# A nanobody against a phosphotransferase

How should a binder cover a surface where greasy side chains lie right beside charged ones? Burying the former can pay off, but burying the latter without a partner costs them their water. This site on a gammaproteobacterial phosphotransferase poses that problem to a nanobody. All structures and binding effects here are computational predictions, and none has been measured.

Target sequence (possibly a single domain): MCLLEAVLAWDEQTIRCTTDSHRDPRNPLRSDERLSALHLCEYGAQAMAVHGGLLARLEHGGTAAPGMLAALREVEFAVERIDDIEGPLTVVAHKKIVGPTGWLYEFEVAAGARWLARGRVSVIRP

Starting nanobody: QVQLVESGGGLVQAGGSLRLSCAASGSLENVLILGWYRQAPGKQRELVAAISSQGKLRYADSVKGRFTLSRDNAKNTVYLQMNSLKPEDTAVYYCNVLEFDDYWGQGTQVTVSS

Structure prediction before any mutation:
């Protein structure tokens, strides 16, 4: 399932996405009618994937190579659940390292000025 | 959802020019990347020219200096000016618009005779 709904802005280093999917009661990541803030890591990973796809499309017209999530590091959460957060989420991913074997991004998730999560996501090429 | 219709293809002598147009059914305001691809018989579809929402232009090396991508946001139209055409430019040319999802036109045939 794609958790992100739109791209607000992007360039070679950064992507900013937006979504209200955390408020959708049919979100398959819910457990006991709650959506854990732990799932914000998946939001971050998806923003990274979207950014990689855009870069690949612009640079050579193709699609991003498939990758496997290798690590989540330095993950911090300001909240425990997100299903009750009003307004859209903004998910920002920053490209840090891109290499032949994989790539590394930092991500942040916020609702307006309210910071919700941050972390680092790395992916390896299979 | 955006629908794309290409026009301007045809038969042209080597060294000639063509201008391809791609009319979009909706606003191109939220487009992240737009451009042109081509596919010759027996070959994979390849990027010809693209422009990002931030204005970054990309041309395939084989067309650089000969082809120019432009757009008219008021008319929701993308153009490809193709000059100094060569027989190897013969292909079906596709307009592509990337929002969150991909949208493709049906393609327009360009045939360059020697």
């Amino acid at each position: 399932m794609c958790l992100l709904e739109a791209v607000l802005a992007w360039d070679e280093q950064t992507i900013r996405c937006t979504t209200d999917s955390h408020r959708d009661p049919r979100n398959p990541l819910r457990s006991d009618e709650r959506l854990s803030a732990l799932h914000l890591c998946e939001y971050g990973a998806q923003a990274m994937a979207v950014h990689g796809g855009l870069l690949a499309r612009l640079e050579h017209g193709g699609t991003a190579a498939p990758g496997m999530l290798a690590a989540l590091r330095e993950v911090e959460f300001a909240v425990e659940r997100i299903d009750d957060i009003e307004g859209p989420l903004t998910v920002v991913a920053h490209k840090k390292i891109v290499g032949p074997t994989g790539w590394l991004y930092e991500f942040e998730v916020a609702a307006g000025a309210r910071w919700l999560a941050r972390g680092r996501v790395s992916v390896i090429r299979p | 959802q955006v629908q794309l219709v290409e026009s301007g293809g045809g038969l042209v002598q080597a060294g000639g020019s063509l201008r391809l147009s791609c009319a979009a059914s909706g606003s191109l305001e939220n487009v992240l990347i737009l451009g042109w691809y081509r596919q010759a018989p027996g070959k994979q579809r390849e990027l010809v020219a693209a422009i990002s929402s931030q204005g970054k232009l990309r041309y395939a090396d084989s067309v650089k200096g000969r082809f120019t991508l432009s757009r008219d946001n008021a008319k929701n139209t993308v153009y490809l000016q193709m000059n100094s055409l060569k027989p190897e430019d013969t292909a079906v040319y596709y307009c592509n618009v990337l929002e969150f999802d991909d949208y493709w036109g049906q393609g327009t045939q360009v045939t360059v005779s020697s």

Residues are numbered sequentially along each chain, without an antibody numbering scheme. On the target, the site spans a strand from Glu5 to Asp11, a helical stretch carrying Leu54, Arg57, Leu58 and Glu59, and adjoining loops. Each variant makes one substitution in the binder and is compared with the baseline, the best design up to that point.

## CDR3 and the target's Arg57

Q: Is p.Asp102Trp predicted to strengthen or weaken binding?

A: It is predicted to weaken it greatly. Asp102, in CDR3, forms a salt bridge with the target's Arg57. Tryptophan replaces that negative charge with a bulky neutral ring. The variant cannot be placed reliably on the target, so blaming the lost charge pair is an inference.

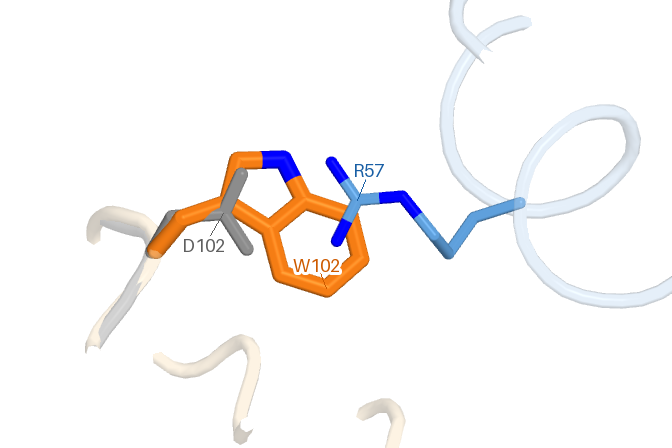
p.Asp102Trp laid onto the earlier design's pose beside target Arg57, with the old side chain gray, the new one orange and target residues blue. Here and below, any dashes link polar atoms that lie close in one sampled model; the discussion ignores those that don't recur across predictions.

Q: Going by predicted binding, would I regret ordering p.Leu98Ile?

A: No, predicted binding improves, and this variant becomes the baseline. Leu98, in CDR3, lies against the target's Leu54 and Arg57, whereas isoleucine keeps only the Arg57 contact. Branching nearer the backbone may suit the loop, but the contacts do not explain the gain.

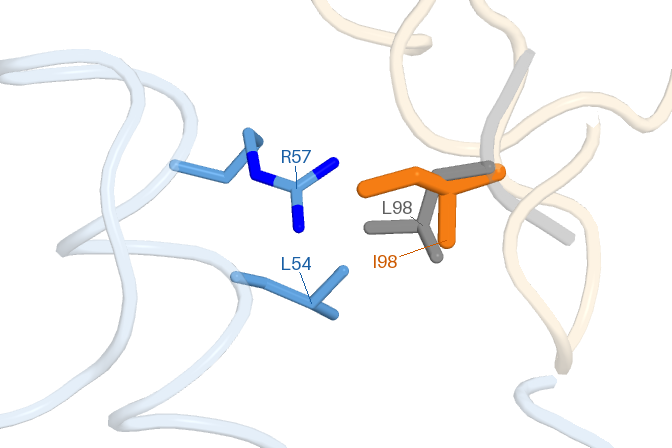
p.Leu98Ile with target Leu54 and Arg57.

Q: Were the binder to carry p.Asn96Val, how would it fare against the baseline?

A: It is expected to bind less well. Asn96, in CDR3, hydrogen-bonds to the target's Arg57. Valine has no polar group to accept that bond and finds no lasting contact in its place.

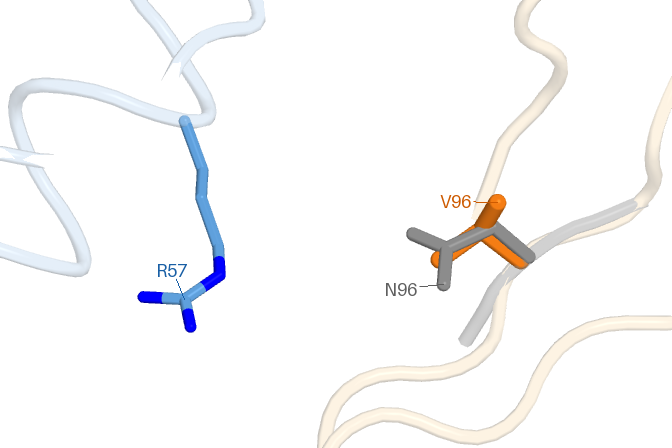
p.Asn96Val with target Arg57.

## CDR2 and CDR3 across the strand and helix

Q: Imagine a binder differing from the baseline only by p.Gln54Lys. How would its affinity compare?

A: Its predicted affinity is lower. The binder's Gln54, in CDR2, hydrogen-bonds to the backbone of target Trp10 and rests on Asp11. Lysine only grazes them, despite Asp11's opposite charge, so it seems to surrender a grip without finding another. A new contact between framework Tyr37 and target Arg57 does not compensate.

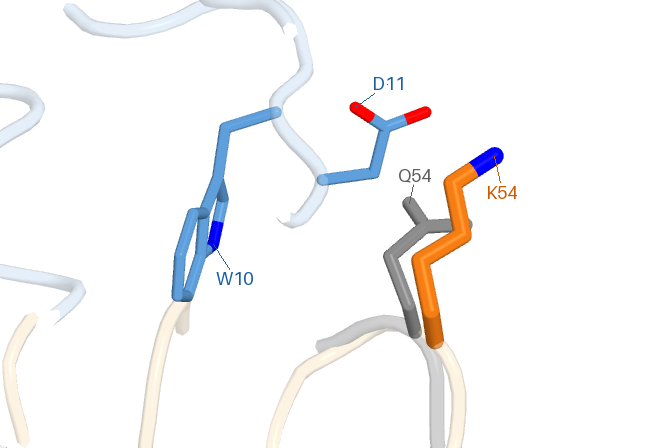
p.Gln54Lys with target Trp10 and Asp11.

Q: Is p.Ser52Asn worse at binding than the baseline?

A: Yes, it is predicted to be far worse. Ser52, in CDR2, is tucked against the target's Trp10 and Leu58. With asparagine, no dependable binding arrangement emerges. Plausibly the space between these hydrophobic residues cannot hold a larger polar group.

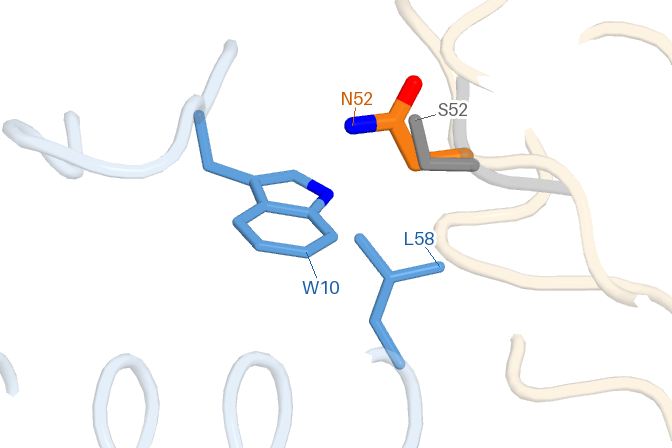
p.Ser52Asn with target Trp10 and Leu58.

Q: Good or bad for binding: p.Ile98Arg?

A: Bad, according to the prediction. Ile98 rests against the target's Arg57. Arginine reaches target Leu54 but brings its positive charge close to that of Arg57, and repulsion likely outweighs the added packing, including a contact from the binder's Tyr37 to Arg57.

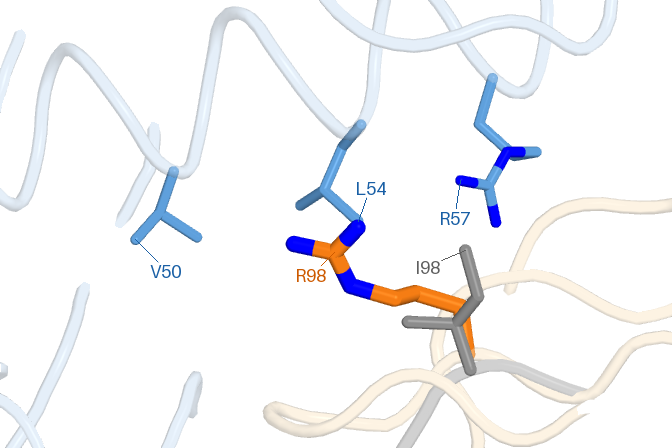
p.Ile98Arg with target Val50, Leu54 and Arg57.

Q: Does p.Lys56Trp strengthen or weaken predicted binding?

A: It weakens it sharply. Lys56, in CDR2, lies along the target's Glu12 and Leu58 and forms a salt bridge with Glu12. Tryptophan touches both, and Asp11 too, but cannot pair with a carboxylate as lysine does. The charge appears to matter more here than the area covered.

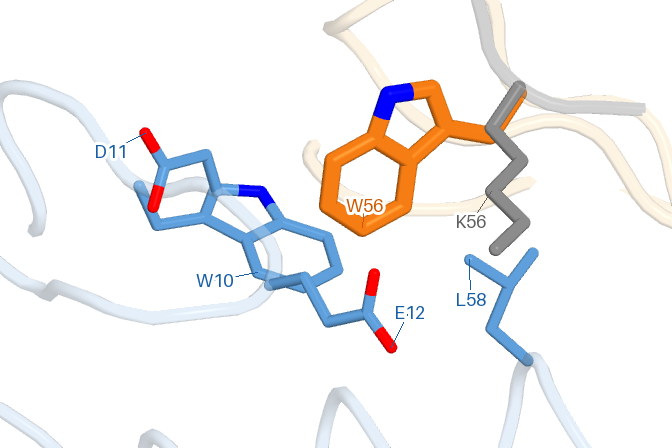
p.Lys56Trp with target Trp10, Asp11, Glu12 and Leu58.

Q: On binding grounds, would I regret ordering p.Phe100Asp?

A: Probably, as computed binding gets much worse. Phe100, in CDR3, covers the target's Cys2, Leu4, Glu5, Ala6 and Val7. Aspartate, small and charged, holds on to none of this largely nonpolar patch. The binder's Tyr37 gains contact with target Arg57, but its Leu47 leaves Gly61 and its Gln54 loses the bond to Trp10, suggesting that the ring steadies the wider interface.

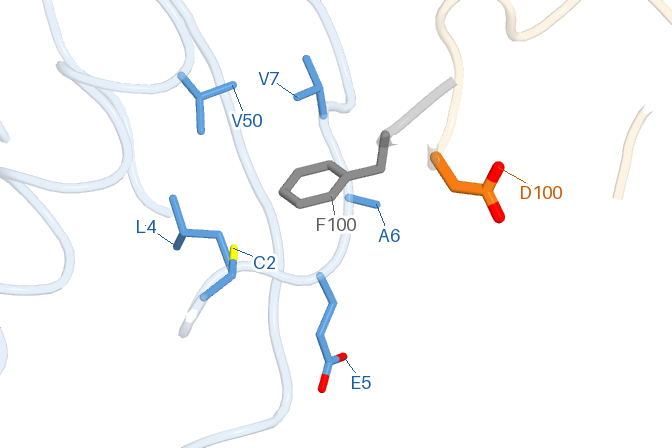
p.Phe100Asp with target Cys2, Leu4, Glu5, Ala6, Val7 and Val50.

Q: If the binder carried p.Ile98Ser, how would it fare?

A: It is predicted to bind far more weakly than the baseline. Where isoleucine sits against the target's Arg57, serine hardly reaches it, probably leaving a gap. Binder Tyr37 and Gln54 pick up packing on target Arg57 and Trp10, respectively, while binder Leu47 loses target Gly61.

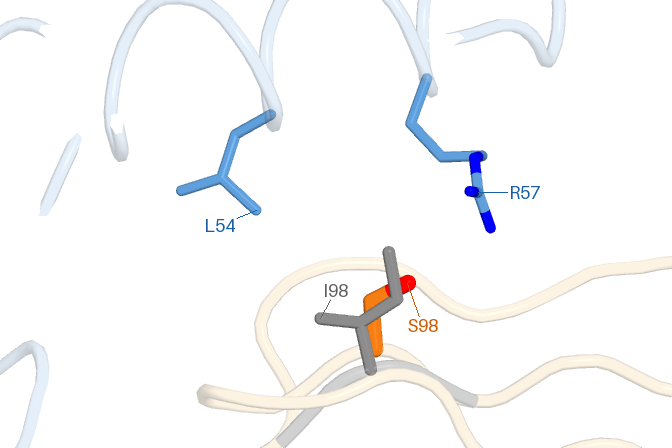
p.Ile98Ser with target Leu54 and Arg57.

## The surface from the target's Trp10 to Glu59

Q: Suppose p.Leu32Phe is the only change from the baseline. How does affinity compare?

A: Modelled affinity is much lower. Leu32, in CDR1, nestles among the target's Val7, Trp10 and Leu54. Phenylalanine is also hydrophobic, yet the variant yields no trustworthy complex. A larger, rigid ring may simply not fit between strand and helix.

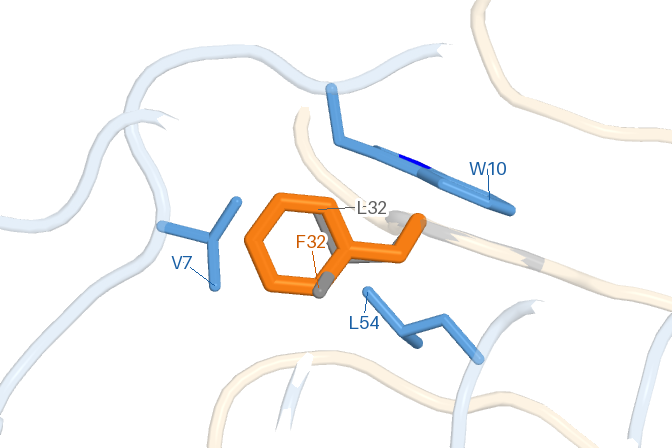
p.Leu32Phe laid onto the earlier design's pose, with target Val7, Trp10 and Leu54.

Q: Does p.Ser53Met bind worse than the baseline?

A: No, it is predicted to bind better, and it becomes the baseline. Ser53, in CDR2, hydrogen-bonds to the target's Trp10, while methionine lies across Ala9 and Trp10. The neighbouring Gln54 also loses its bond to the Trp10 backbone. Nonpolar cover on this strand is apparently worth more than those bonds, which water can replace.

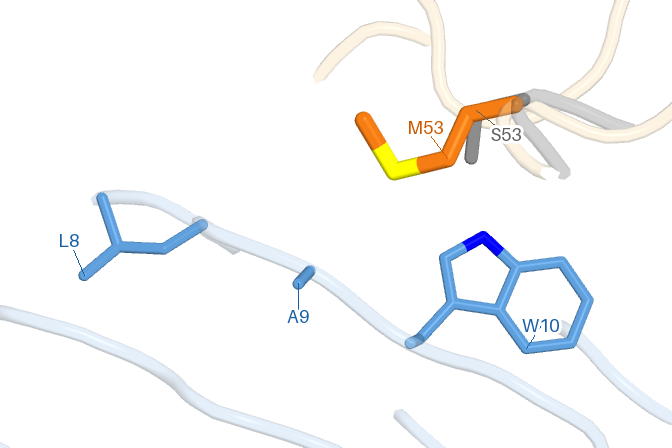
p.Ser53Met with target Leu8, Ala9 and Trp10.

Q: Is p.Arg58Gly good or bad for binding?

A: Very bad, as computed. The binder's Arg58, in CDR2, leans on the target's Leu58 and forms a salt bridge with Glu59. Glycine, with no side chain, only brushes the leucine. Packing and charge vanish together, so this variant cannot separate their contributions.

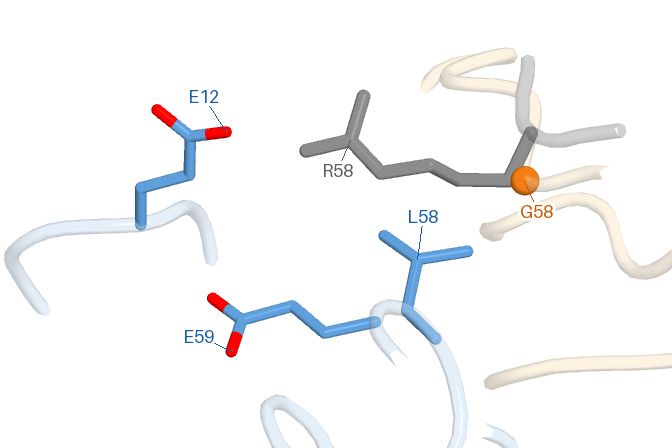
p.Arg58Gly with target Glu12, Leu58 and Glu59.

Q: Is p.Arg58Tyr expected to strengthen or weaken binding?

A: It is expected to weaken it greatly. Tyrosine keeps contact with target Leu58 and touches and hydrogen-bonds to Glu12, but the Glu59 salt bridge is gone. The binder's Tyr37 gains packing and a backbone bond with target Arg57, while its Leu32, Leu47 and Ser52 lose target Trp10, Gly61 and Leu58, respectively. Together with the glycine result, this suggests that bulk cannot replace arginine's charge and reach.

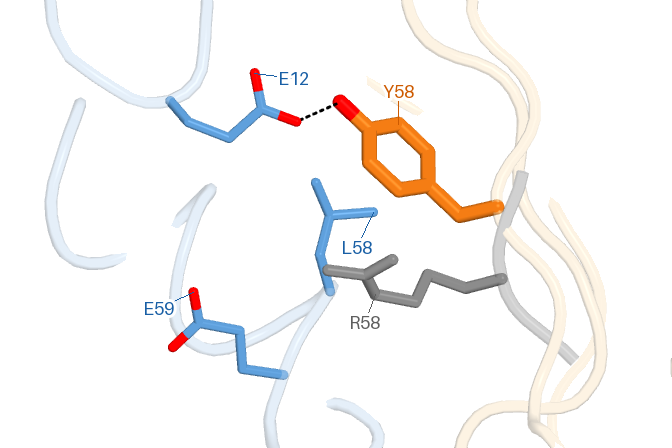
p.Arg58Tyr with target Glu12, Leu58 and Glu59.

Q: Would the binding prediction make me regret ordering p.Gln54Trp?

A: No, predicted binding improves, and this variant is the new baseline. With Met53 beside it, the binder's Gln54 only skims target Trp10 and Asp11. Tryptophan spreads over both and reaches Glu12 and Leu58. The binder's Lys56 stops packing on Glu12 but keeps its salt bridge. A broad ring seems to cover surface that glutamine and lysine leave underused.

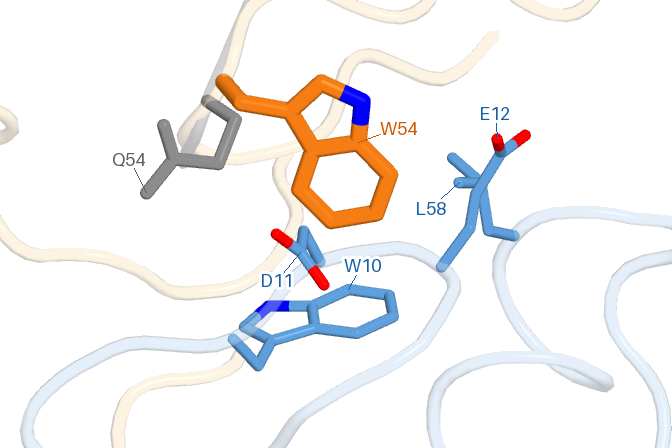
p.Gln54Trp with target Trp10, Asp11, Glu12 and Leu58.

## The target's helix and its CDR3 and CDR2 partners

Q: Were the binder to carry p.Ile98Val, how would it fare?

A: Its predicted binding is about on par with the baseline, which keeps Ile98. Valine has the same branching and still rests on the target's Arg57, which may be enough. The binder's Tyr37 and Asn96 both lose hydrogen bonds to Arg57, and the contacts do not explain why this costs so little.

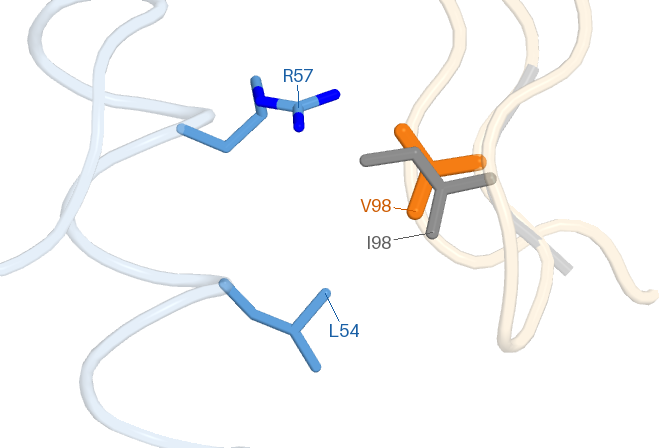
p.Ile98Val with target Leu54 and Arg57.

Q: Imagine p.Ile98Arg on the baseline that now carries Met53 and Trp54. How would affinity compare?

A: Predicted affinity is far lower. Isoleucine's packing on target Arg57 gives way to a complex that cannot be modelled with confidence. Like-charge repulsion remains a reasonable inference, and the CDR2 gains do not rescue it.

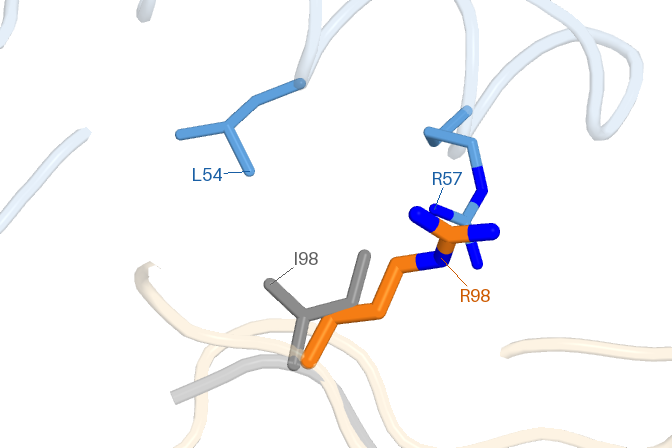
p.Ile98Arg laid onto the earlier design's pose, with target Leu54 and Arg57.

Q: Is p.Asp102Phe a worse binder than the baseline?

A: Yes, by a wide margin in the prediction. Aspartate's salt bridge with target Arg57 is removed, and the variant has no convincing placement. Both aromatic replacements point to a need for the negative charge, though their bulk could also be at fault.

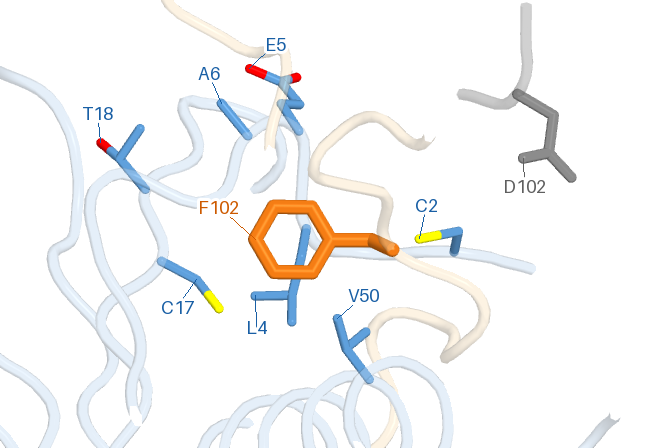
p.Asp102Phe laid onto the earlier design's pose, with target Cys2, Leu4, Glu5, Ala6, Cys17, Thr18 and Val50.

Q: Good or bad for predicted binding: p.Asn96Leu?

A: Bad. Like valine, leucine gives up asparagine's hydrogen bond to target Arg57 and makes no stable contact. The binder's Tyr37 also trades its bond to Arg57 for one to the backbone of target Gly61. A polar group seems better suited beside the arginine's charge.

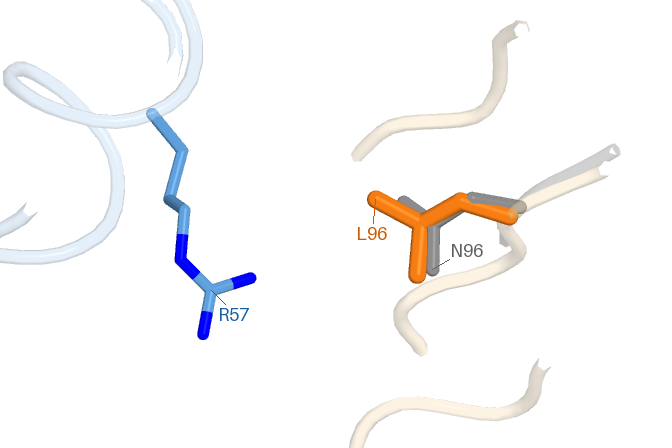
p.Asn96Leu with target Arg57.

Q: With Met53 and Trp54 in place, does p.Ser52Asn strengthen or weaken predicted binding?

A: It weakens it severely. Ser52 now touches only the target's Leu58, yet asparagine again leaves the binding arrangement uncertain. A position with little contact may still have no room to spare.

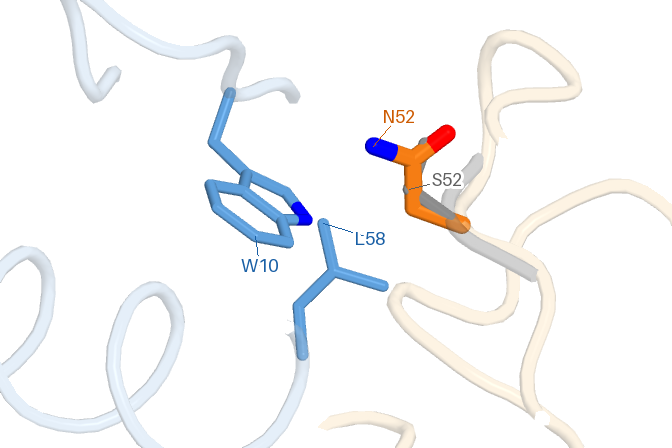
p.Ser52Asn laid onto the earlier design's pose, with target Trp10 and Leu58.

## The whole interface

The best design carries p.Ser53Met, p.Gln54Trp and p.Leu98Ile. It is predicted to bind far better than the starting nanobody, and its interface is modelled with confidence.

Final sequence: QVQLVESGGGLVQAGGSLRLSCAASGSLENVLILGWYRQAPGKQRELVAAISMWGKLRYADSVKGRFTLSRDNAKNTVYLQMNSLKPEDTAVYYCNVIEFDDYWGQGTQVTVSS

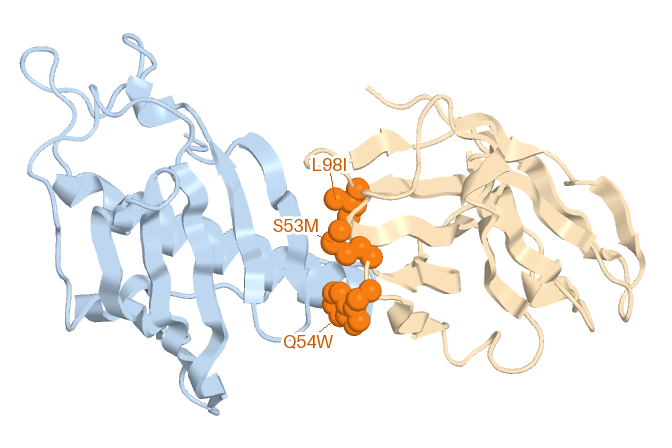
The final complex, with the target pale blue, the binder pale orange and the side chains that differ from the start as orange spheres.

The predictions favor nonpolar cover along the target's strand and the loops flanking it, supplied by the binder's Phe100, Met53 and Trp54. Where the strand meets the helix, they favor keeping the binder's Leu32 and Ser52, since the larger replacements tried fare badly. Binder Ile33, Tyr37 and Leu47 also make contact but are untested.

Around the target's Arg57, the predictions favor a negative charge at binder position 102, a polar hydrogen-bond partner at 96, and isoleucine or valine at 98. The target's Glu12 and Glu59 are best met by the positive charges of the binder's Lys56 and Arg58.

They argue against trading any of these salt bridges for an aromatic ring, placing a positive charge or a small polar residue at binder position 98, and stripping the ring from position 100. Added bulk is favored where it covers open surface while leaving the charge pairs intact.